Substitutions at a nanobody's interface with a helix-turn-helix protein

The target is a helix-turn-helix type 11 domain-containing protein from Clostridium, and the sequence here may be just one domain of it. The binder is a nanobody (VHH). All structures are computer models of the pair, and all binding outcomes are predictions drawn from them, not measurements.

Target sequence: MVYINSRCKKILEMLLNAEYYTSLKQITEELGVSKRSIYYDICKLNEWLTYYNVSELEIIRGKGIIISKKDKQKINMIVY

Starting nanobody: EVQLVESGGGLVQAGGSLRLSCVASGITLSRRVMAWYRQPPGNERDWVATILPDGTRYADSVKGRFTVSRDNAKNTLYLQMNSLEPEDTATYYCWDLKTEIWGQGTLVTVSS

Backbone model:
Amino acid sequence: MVYINSRCKKILEMLLNAEYYTSLKQITEELGVSKRSIYYDICKLNEWLTYYNVSELEIIRGKGIIISKKDKQKINMIVY
Amino acid sequence: EVQLVESGGGLVQAGGSLRLSCVASGITLSRRVMAWYRQPPGNERDWVATILPDGTRYADSVKGRFTVSRDNAKNTLYLQMNSLEPEDTATYYCWDLKTEIWGQGTLVTVSS
């Protein structure tokens, strides 16, 4: 399995459990890291998602990130 | 056209084994994320197993009893089912993550 680090895993868990957009502010507050660090983590997550043919995460200006129900199902089959 | 065709289902006594096959056409199975699902009579489809380019994943109810594998030369996905229980009775489907295509299913009936 392609590895992702613990901070990326925490971000992924936040996004998988969310029903609505998760703002970058919510992520920075939860993890105690800078926005710059979160952009890096999103890039690493997108490499991981692309490896498994899942759609990349998109940061929507003014809203944040959301994972579709279909993509959540795909990700869950990979991680569990 | 992409097609997935399952086979190998049938009637088996509890404790028995079956191997299901899913033959693909129109796609190459190597390095794809694919899965087996099952639909018990009168119920929804449940996830069973996933094969990844670099690993496998199993539902808790089948861990240690079922093994998913693929033969790239035959373009075929397999599900080896051991220690079958009546609760394993279902129509089994293969599924391709990228195309989201389902097979037609193969019925497995486990008698007590």
């Amino acid at each position: 399995m392609v590895y992702i680090n613990s901070r990326c895993k925490k971000i992924l868990e936040m996004l998988l459990n969310a029903e609505y957009y998760t703002s970058l502010k919510q992520i920075t507050e939860e993890l105690g890291v800078s926005k710059r660090s979160i952009y890096y983590d999103i890039c690493k997550l997108n490499e991981w998602l692309t490896y498994y043919n899942v759609s990349e995460l998109e940061i929507i200006r003014g809203k944040g990130i959301i994972i579709s129900k279909k993509d959540k199902q795909k990700i869950n089959m990979i991680v569990y | 056209e992409v097609q997935l065709v399952e086979s190998g289902g049938g009637l088996v006594q509890a404790g028995g084994s079956l191997r299901l096959s899913c033959v693909a056409s129109g796609i190459t199975l190597s390095r794809r994320v694919m899965a087996w699902y099952r639909q018990p009579p009168g119920n929804e489809r449940d996830w069973v197993a996933t094969i990844l380019p670099d690993g496998t994943r199993y539902a808790d109810s089948v861990k240690g009893r079922f093994t998913v594998s693929r033969d790239n030369a035959k373009n075929t996905l397999y599900l080896q089912m051991n220690s079958l229980e009546p609760e394993d009775t279902a129509t089994y489907y293969c599924w391709d993550l990228k195309t989201e295509i389902w097979g037609q299913g193969t019925l497995v009936t486990v008698s007590s």

Numbering runs sequentially along each chain, with no antibody scheme. The site on the target includes helical residues Y51, Y52, K70, D71, Q73, K74, M77 and I78, and loop residues M1, V2, N53, V54 and Y80. It offers aromatic and aliphatic surfaces alongside polar and charged groups.

The nanobody meets this site with its three binding loops, CDR1, CDR2 and CDR3, and part of its framework. Each candidate makes one or two substitutions, always in the binder, and is compared with the best design so far, initially the starting nanobody.

Q: Any binding penalty from L52→D together with R57→P?

A: Yes, a penalty is predicted. In CDR2, L52 rests against target Y52 and I78, while R57 hydrogen-bonds to the backbone of target I78 and touches Y80. The candidate has no reliable pose. Aspartate puts charge against a hydrophobic surface and proline cannot donate a hydrogen bond, so either could be responsible. The starting design stays.

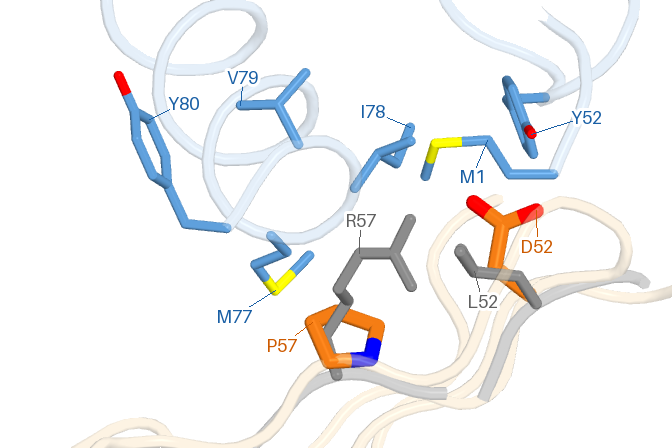
L52→D and R57→P overlaid on the earlier design's pose near target Y52, I78 and Y80, with old side chains gray, new ones orange and target residues blue. The close-ups each come from a single predicted structure, whose polar contacts are dashed; a bond that most other predictions lack is treated as absent in the text.

Q: Could S30→R with V33→S cost the binder some of its grip on the target?

A: No, the predicted grip tightens greatly. Both sit in CDR1, where position 30 has no steady target contact before or after. V33 only leans on target Y52, whereas S33 hydrogen-bonds to that residue's backbone and, through both side chain and backbone, to target N53. Binder L97 also gains a backbone hydrogen bond to target K74. A small hydroxyl plausibly suits this polar spot, but neither substitution is tested alone. Both carry forward.

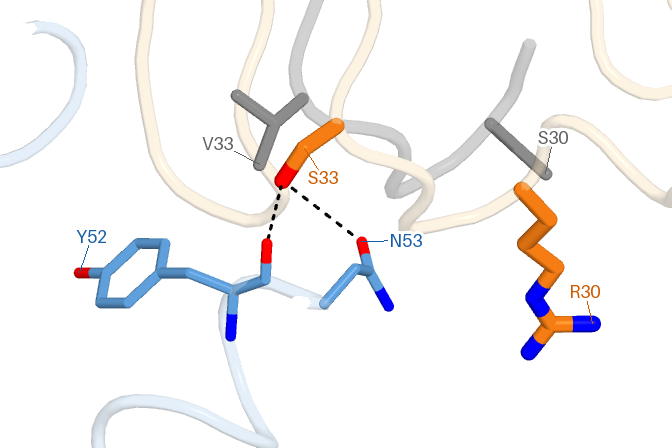
S30→R and V33→S, with target Y52 and N53.

Q: Would L97→S disrupt binding to the target?

A: Yes, predicted binding is severely disrupted. L97, in CDR3, lies against target N53, V54 and K74. With serine, the model finds no convincing pose, probably because a small polar group cannot replace leucine's hydrophobic bulk. Leucine stays.

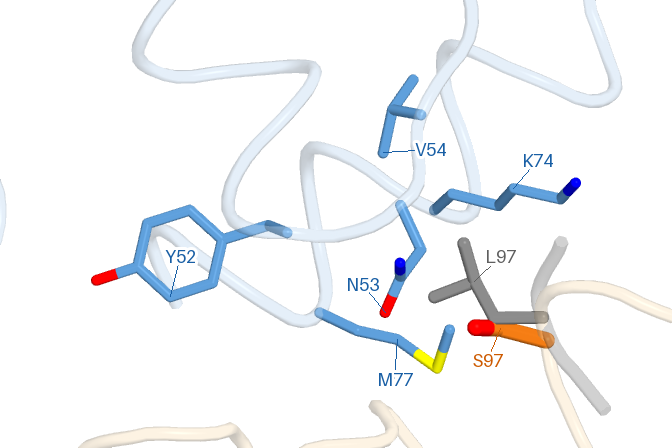
L97→S, with target N53, V54 and K74.

Q: Any binding penalty from L97→F?

A: None; the prediction is a bonus. Phenylalanine keeps the contacts with target N53 and K74, backbone hydrogen bond included, and trades V54 for M77 and I78. Binder W95 loses touch with target M77, but the larger ring seems to fill this hydrophobic patch better. F97 joins the best design so far.

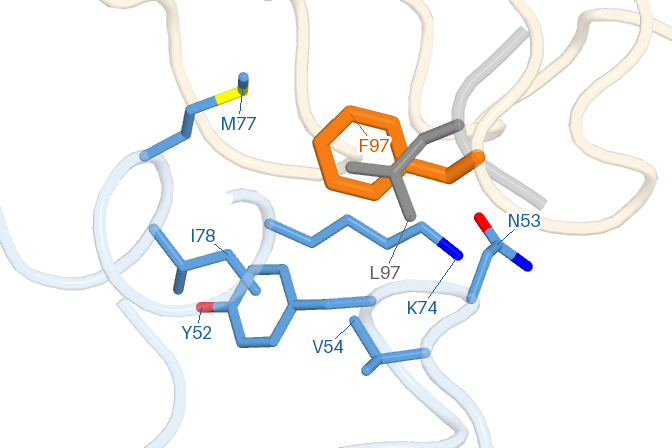
L97→F, with target N53, V54, K74, M77 and I78.

Q: Could T50→V loosen the binder's grip?

A: No, the modelled grip tightens. Either residue at this CDR2 position touches target M77. Valine swaps threonine's hydroxyl for a methyl group, which likely suits the nonpolar methionine. In the framework, W47 now meets target Y80 and D60 hydrogen-bonds to it. V50 carries forward.

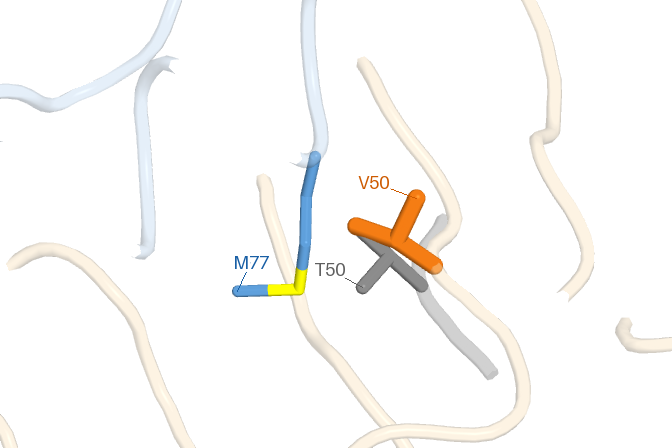
T50→V, with target M77.

Q: Would F97→L, with V50 now in place, disrupt binding?

A: Yes, binding is predicted to weaken. Leucine holds on to target K74 but loses the ring's contacts with N53, M77 and I78, and the framework lets go of target Y80. Small gains elsewhere apparently do not make up for this. F97 stays.

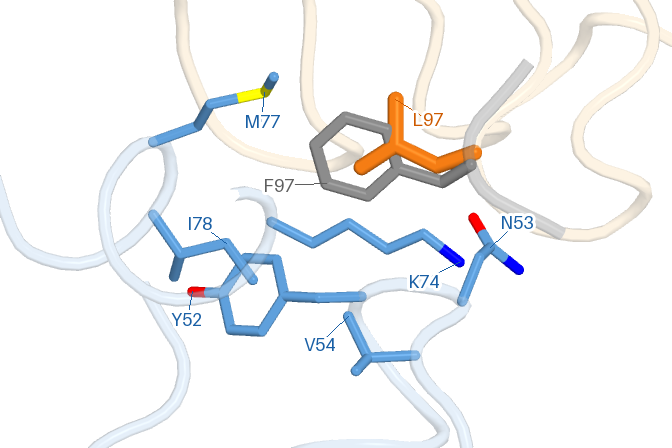
F97→L, with target N53, K74, M77 and I78.

Q: Any binding penalty from E100→Y?

A: Yes, a large predicted penalty. E100, in CDR3, forms salt bridges with target K70 and K74, despite the like charge of target D71 nearby. Tyrosine lies along the lysines and hydrogen-bonds to D71 and K74, but it is neutral. Charge pairing appears to be worth more than these new contacts, and E100 stays.

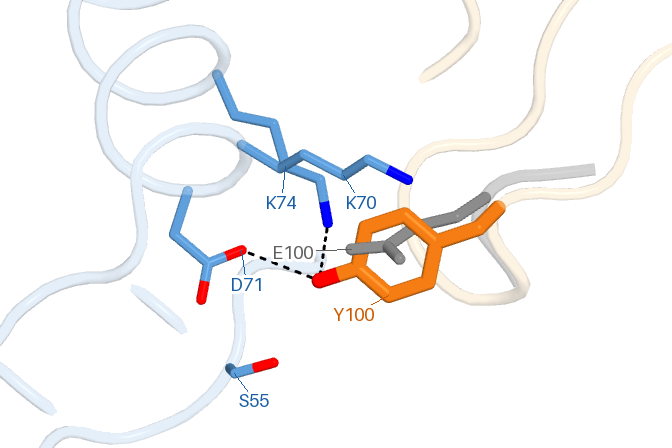
E100→Y, with target K70, D71 and K74.

Q: Could D54→V cost the binder some of its grip?

A: Yes, the predicted grip loosens. D54, in CDR2, sits against target M1, Y51 and Y52 and hydrogen-bonds to Y52. Valine keeps only the M1 contact, and the framework's hold on target Y80 disappears. A nonpolar side chain seems a poorer partner here than a carboxylate, so D54 stays.

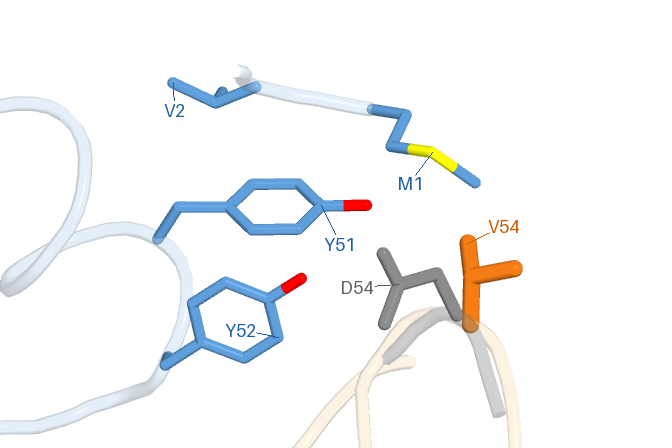
D54→V, with target M1, Y51 and Y52.

Q: Would R57→Y disrupt binding to the target?

A: Yes, and the modelled loss is large. Arginine hydrogen-bonds to the backbone of target I78, while tyrosine gives that up and touches target M1 instead. Reaching that backbone probably takes a long, flexible hydrogen-bond donor. R57 is kept.

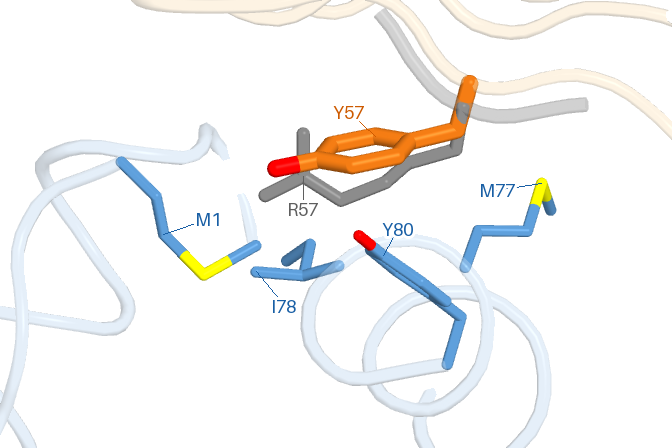
R57→Y, with target M1 and I78.

Q: Any binding penalty from F97→Q?

A: Yes, a heavy one is predicted. The ring spans target N53, K74, M77 and I78, and with glutamine no dependable pose emerges. Glutamine has length, but its polar amide presumably suits the methionine and isoleucine poorly. F97 remains.

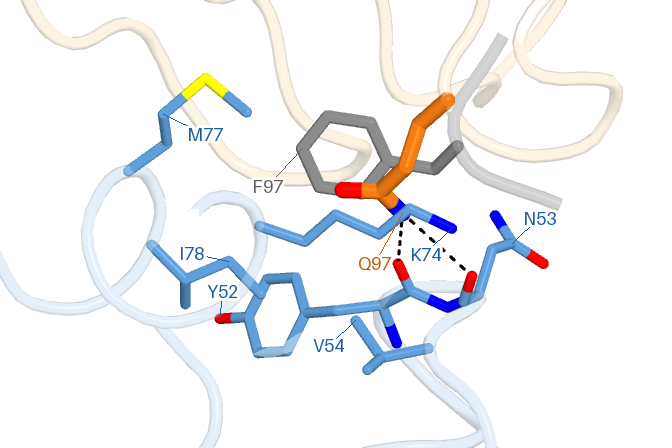
F97→Q, with target N53, K74, M77 and I78.

Q: Could F97→T cost the binder some of its grip?

A: Yes, the computed grip loosens sharply. The backbone hydrogen bond to target K74 survives, but all of the ring's packing goes, along with the framework contacts to target Y80. This suggests that the backbone bond is not enough without a large hydrophobic side chain. F97 is retained.

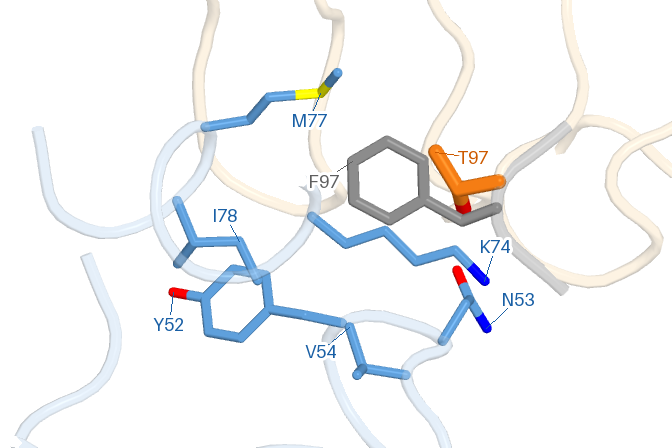
F97→T, with target N53, K74, M77 and I78.

Q: Would A59→L disrupt binding?

A: No, predicted binding looks undisturbed, and no stronger. At this CDR2 position, alanine and leucine alike only graze target Y80, although binder R57 gains a contact with that tyrosine. The extra bulk seems to find little to do at the rim of the interface. A59 stays.

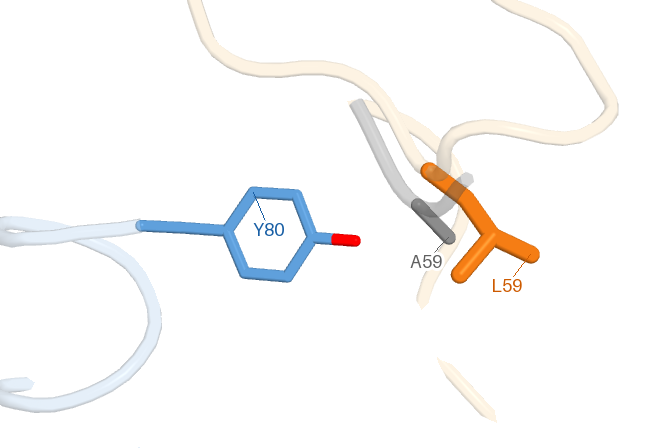
A59→L, with target Y80.

Q: Any binding penalty from D54→Q combined with A59→V?

A: Yes, the model predicts a penalty. Glutamine still touches target M1, but hydrogen-bonds to Y51 instead of Y52. V59 has no steady target contact, and the framework releases target Y80. Since position 59 tolerates leucine, losing the aspartate is the likelier cause, though this pair cannot establish it. Neither is adopted.

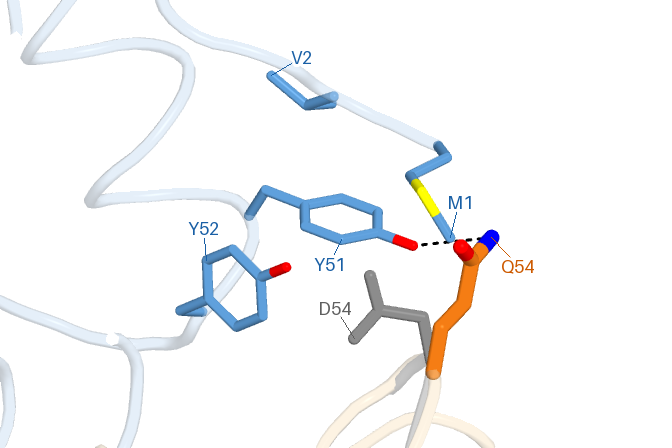
D54→Q, with target M1, Y51 and Y52.

Q: Could S33→D with L52→F cost the binder some of its grip?

A: Yes, the predicted grip loosens greatly. S33 hydrogen-bonds to target N53 and the Y52 backbone, and binder L52 nestles against target Y52 and I78. The candidate settles into no trustworthy pose. Aspartate lacks serine's donor hydroxyl and phenylalanine may crowd its neighbours, but their effects cannot be separated. Both are dropped.

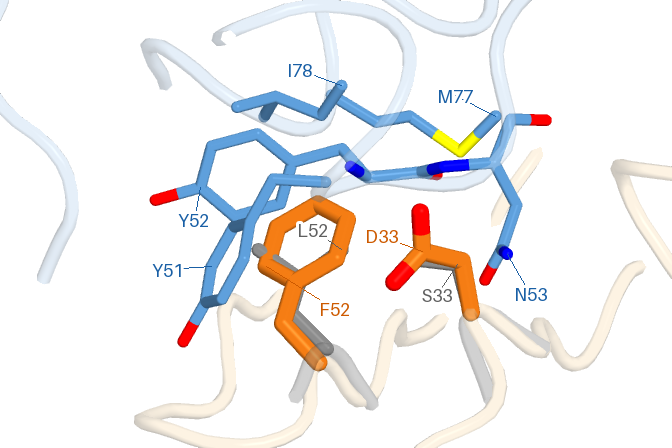
S33→D and L52→F overlaid on the earlier design's pose, with target Y52, N53 and I78.

Q: Would A35→G with L52→M disrupt binding to the target?

A: Yes, the predicted disruption is large. A35, in CDR1, just brushes target M77, and glycine makes no steady contact. Methionine keeps leucine's partners, target Y52 and I78, and adds M77. However, binder P53 loses target Y52, and F97 loses target N53 and I78. Methionine may displace its neighbours, or glycine may loosen the binder's fold. Neither carries forward.

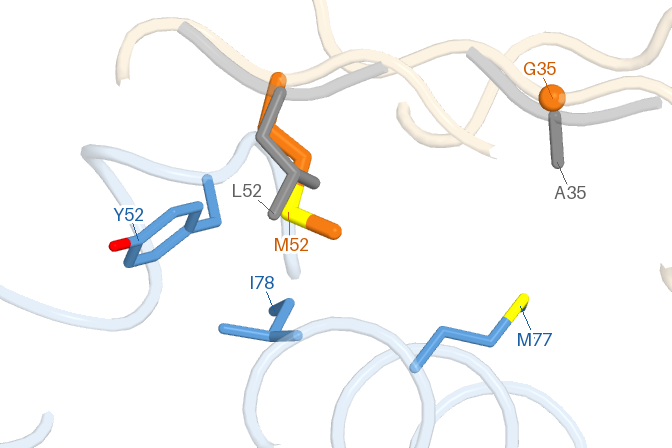
A35→G and L52→M, with target Y52, M77 and I78.

Q: Any binding penalty from D54→T together with K98→V?

A: Yes, weaker binding is predicted. Threonine stays against target Y51 and Y52 but loses M1 and the hydrogen bond to Y52. In CDR3, V98 rests on target N53, which the lysine only skims. The framework again parts from target Y80. The result resembles other replacements of D54, though V98 may contribute. Both are discarded.

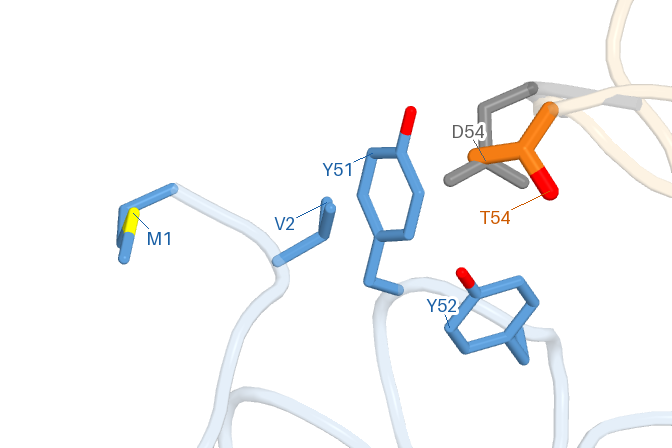
D54→T, with target M1, Y51 and Y52.

Q: Could D54→S cost the binder some of its grip?

A: Yes, the modelled grip loosens. Serine keeps a hydrogen bond to target Y52 but loses M1 and Y51. Binder R57 shifts from the backbone of target I78 to that of M77 and Y80, and the framework contacts with Y80 vanish. A hydrogen bond alone thus seems insufficient, and aspartate's charge or shape probably matters too. D54 stays.

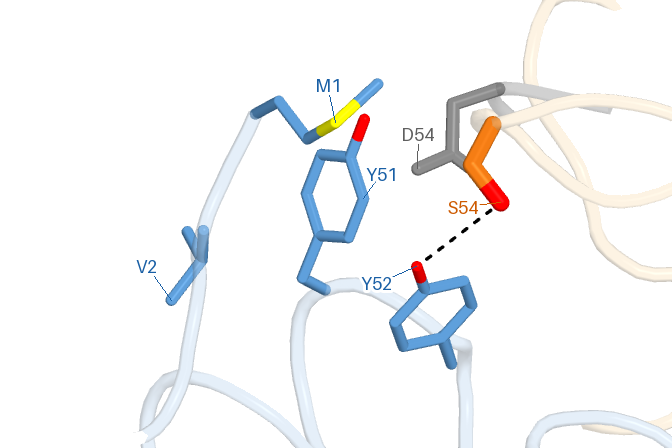
D54→S, with target M1, Y51 and Y52.

Q: Would W95→Y disrupt binding?

A: No, predicted binding is about the same. Either ring at this CDR3 position lies against target K74, while binder E100 shifts its packing from that lysine to target K70. An aromatic face against the lysine's carbon chain may be all that is needed. With no clear gain, W95 stays.

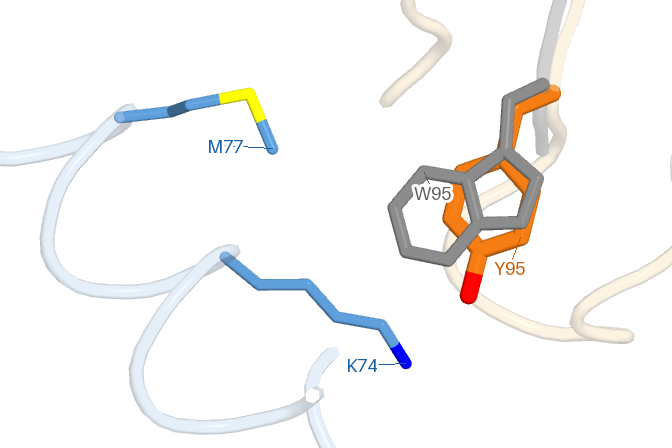
W95→Y, with target K74 and M77.

The best design overall carries S30→R, V33→S, T50→V and L97→F. It is predicted to bind far better than the starting nanobody, with a confidently modelled interface.

Final nanobody: EVQLVESGGGLVQAGGSLRLSCVASGITLRRRSMAWYRQPPGNERDWVAVILPDGTRYADSVKGRFTVSRDNAKNTLYLQMNSLEPEDTATYYCWDFKTEIWGQGTLVTVSS

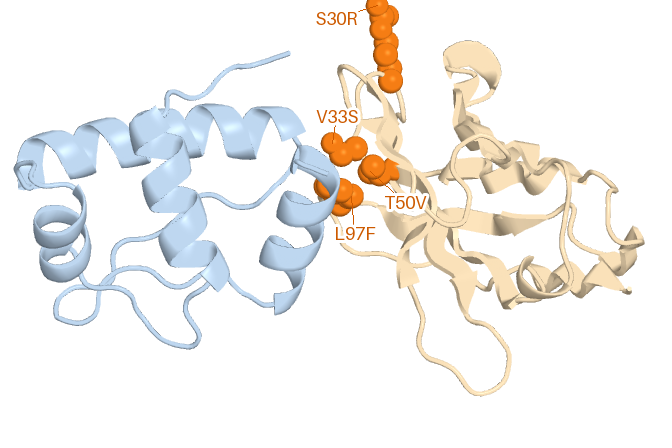
The whole final complex, with the target pale blue, the binder pale orange and side chains that differ from the start as orange spheres.

The predictions favor hydrophobic cover over target M77 and I78. At binder position 97, phenylalanine does best, leucine less well, and serine, threonine and glutamine poorly. Valine is preferred to threonine at 50, with Y37 and W47 also contacting target M77. Leucine is the safest choice at 52, although its replacements all come paired with other substitutions.

Around this patch, the predictions favor specific polar partners: serine at 33 for target N53 and the Y52 backbone (introduced together with R30), aspartate at 54 for target M1, Y51 and Y52, arginine at 57 for the target I78 backbone, and glutamate at 100 for target K70 and K74. Framework contacts from W47 and D60 to target Y80 accompany the best design and often vanish in weaker ones. Position 95 accepts tryptophan or tyrosine, and 59 accepts alanine or leucine.

The models argue against small or polar side chains at 97, against replacing D54, and against trading the charged R57 or E100 for tyrosine, even when the replacement makes new contacts.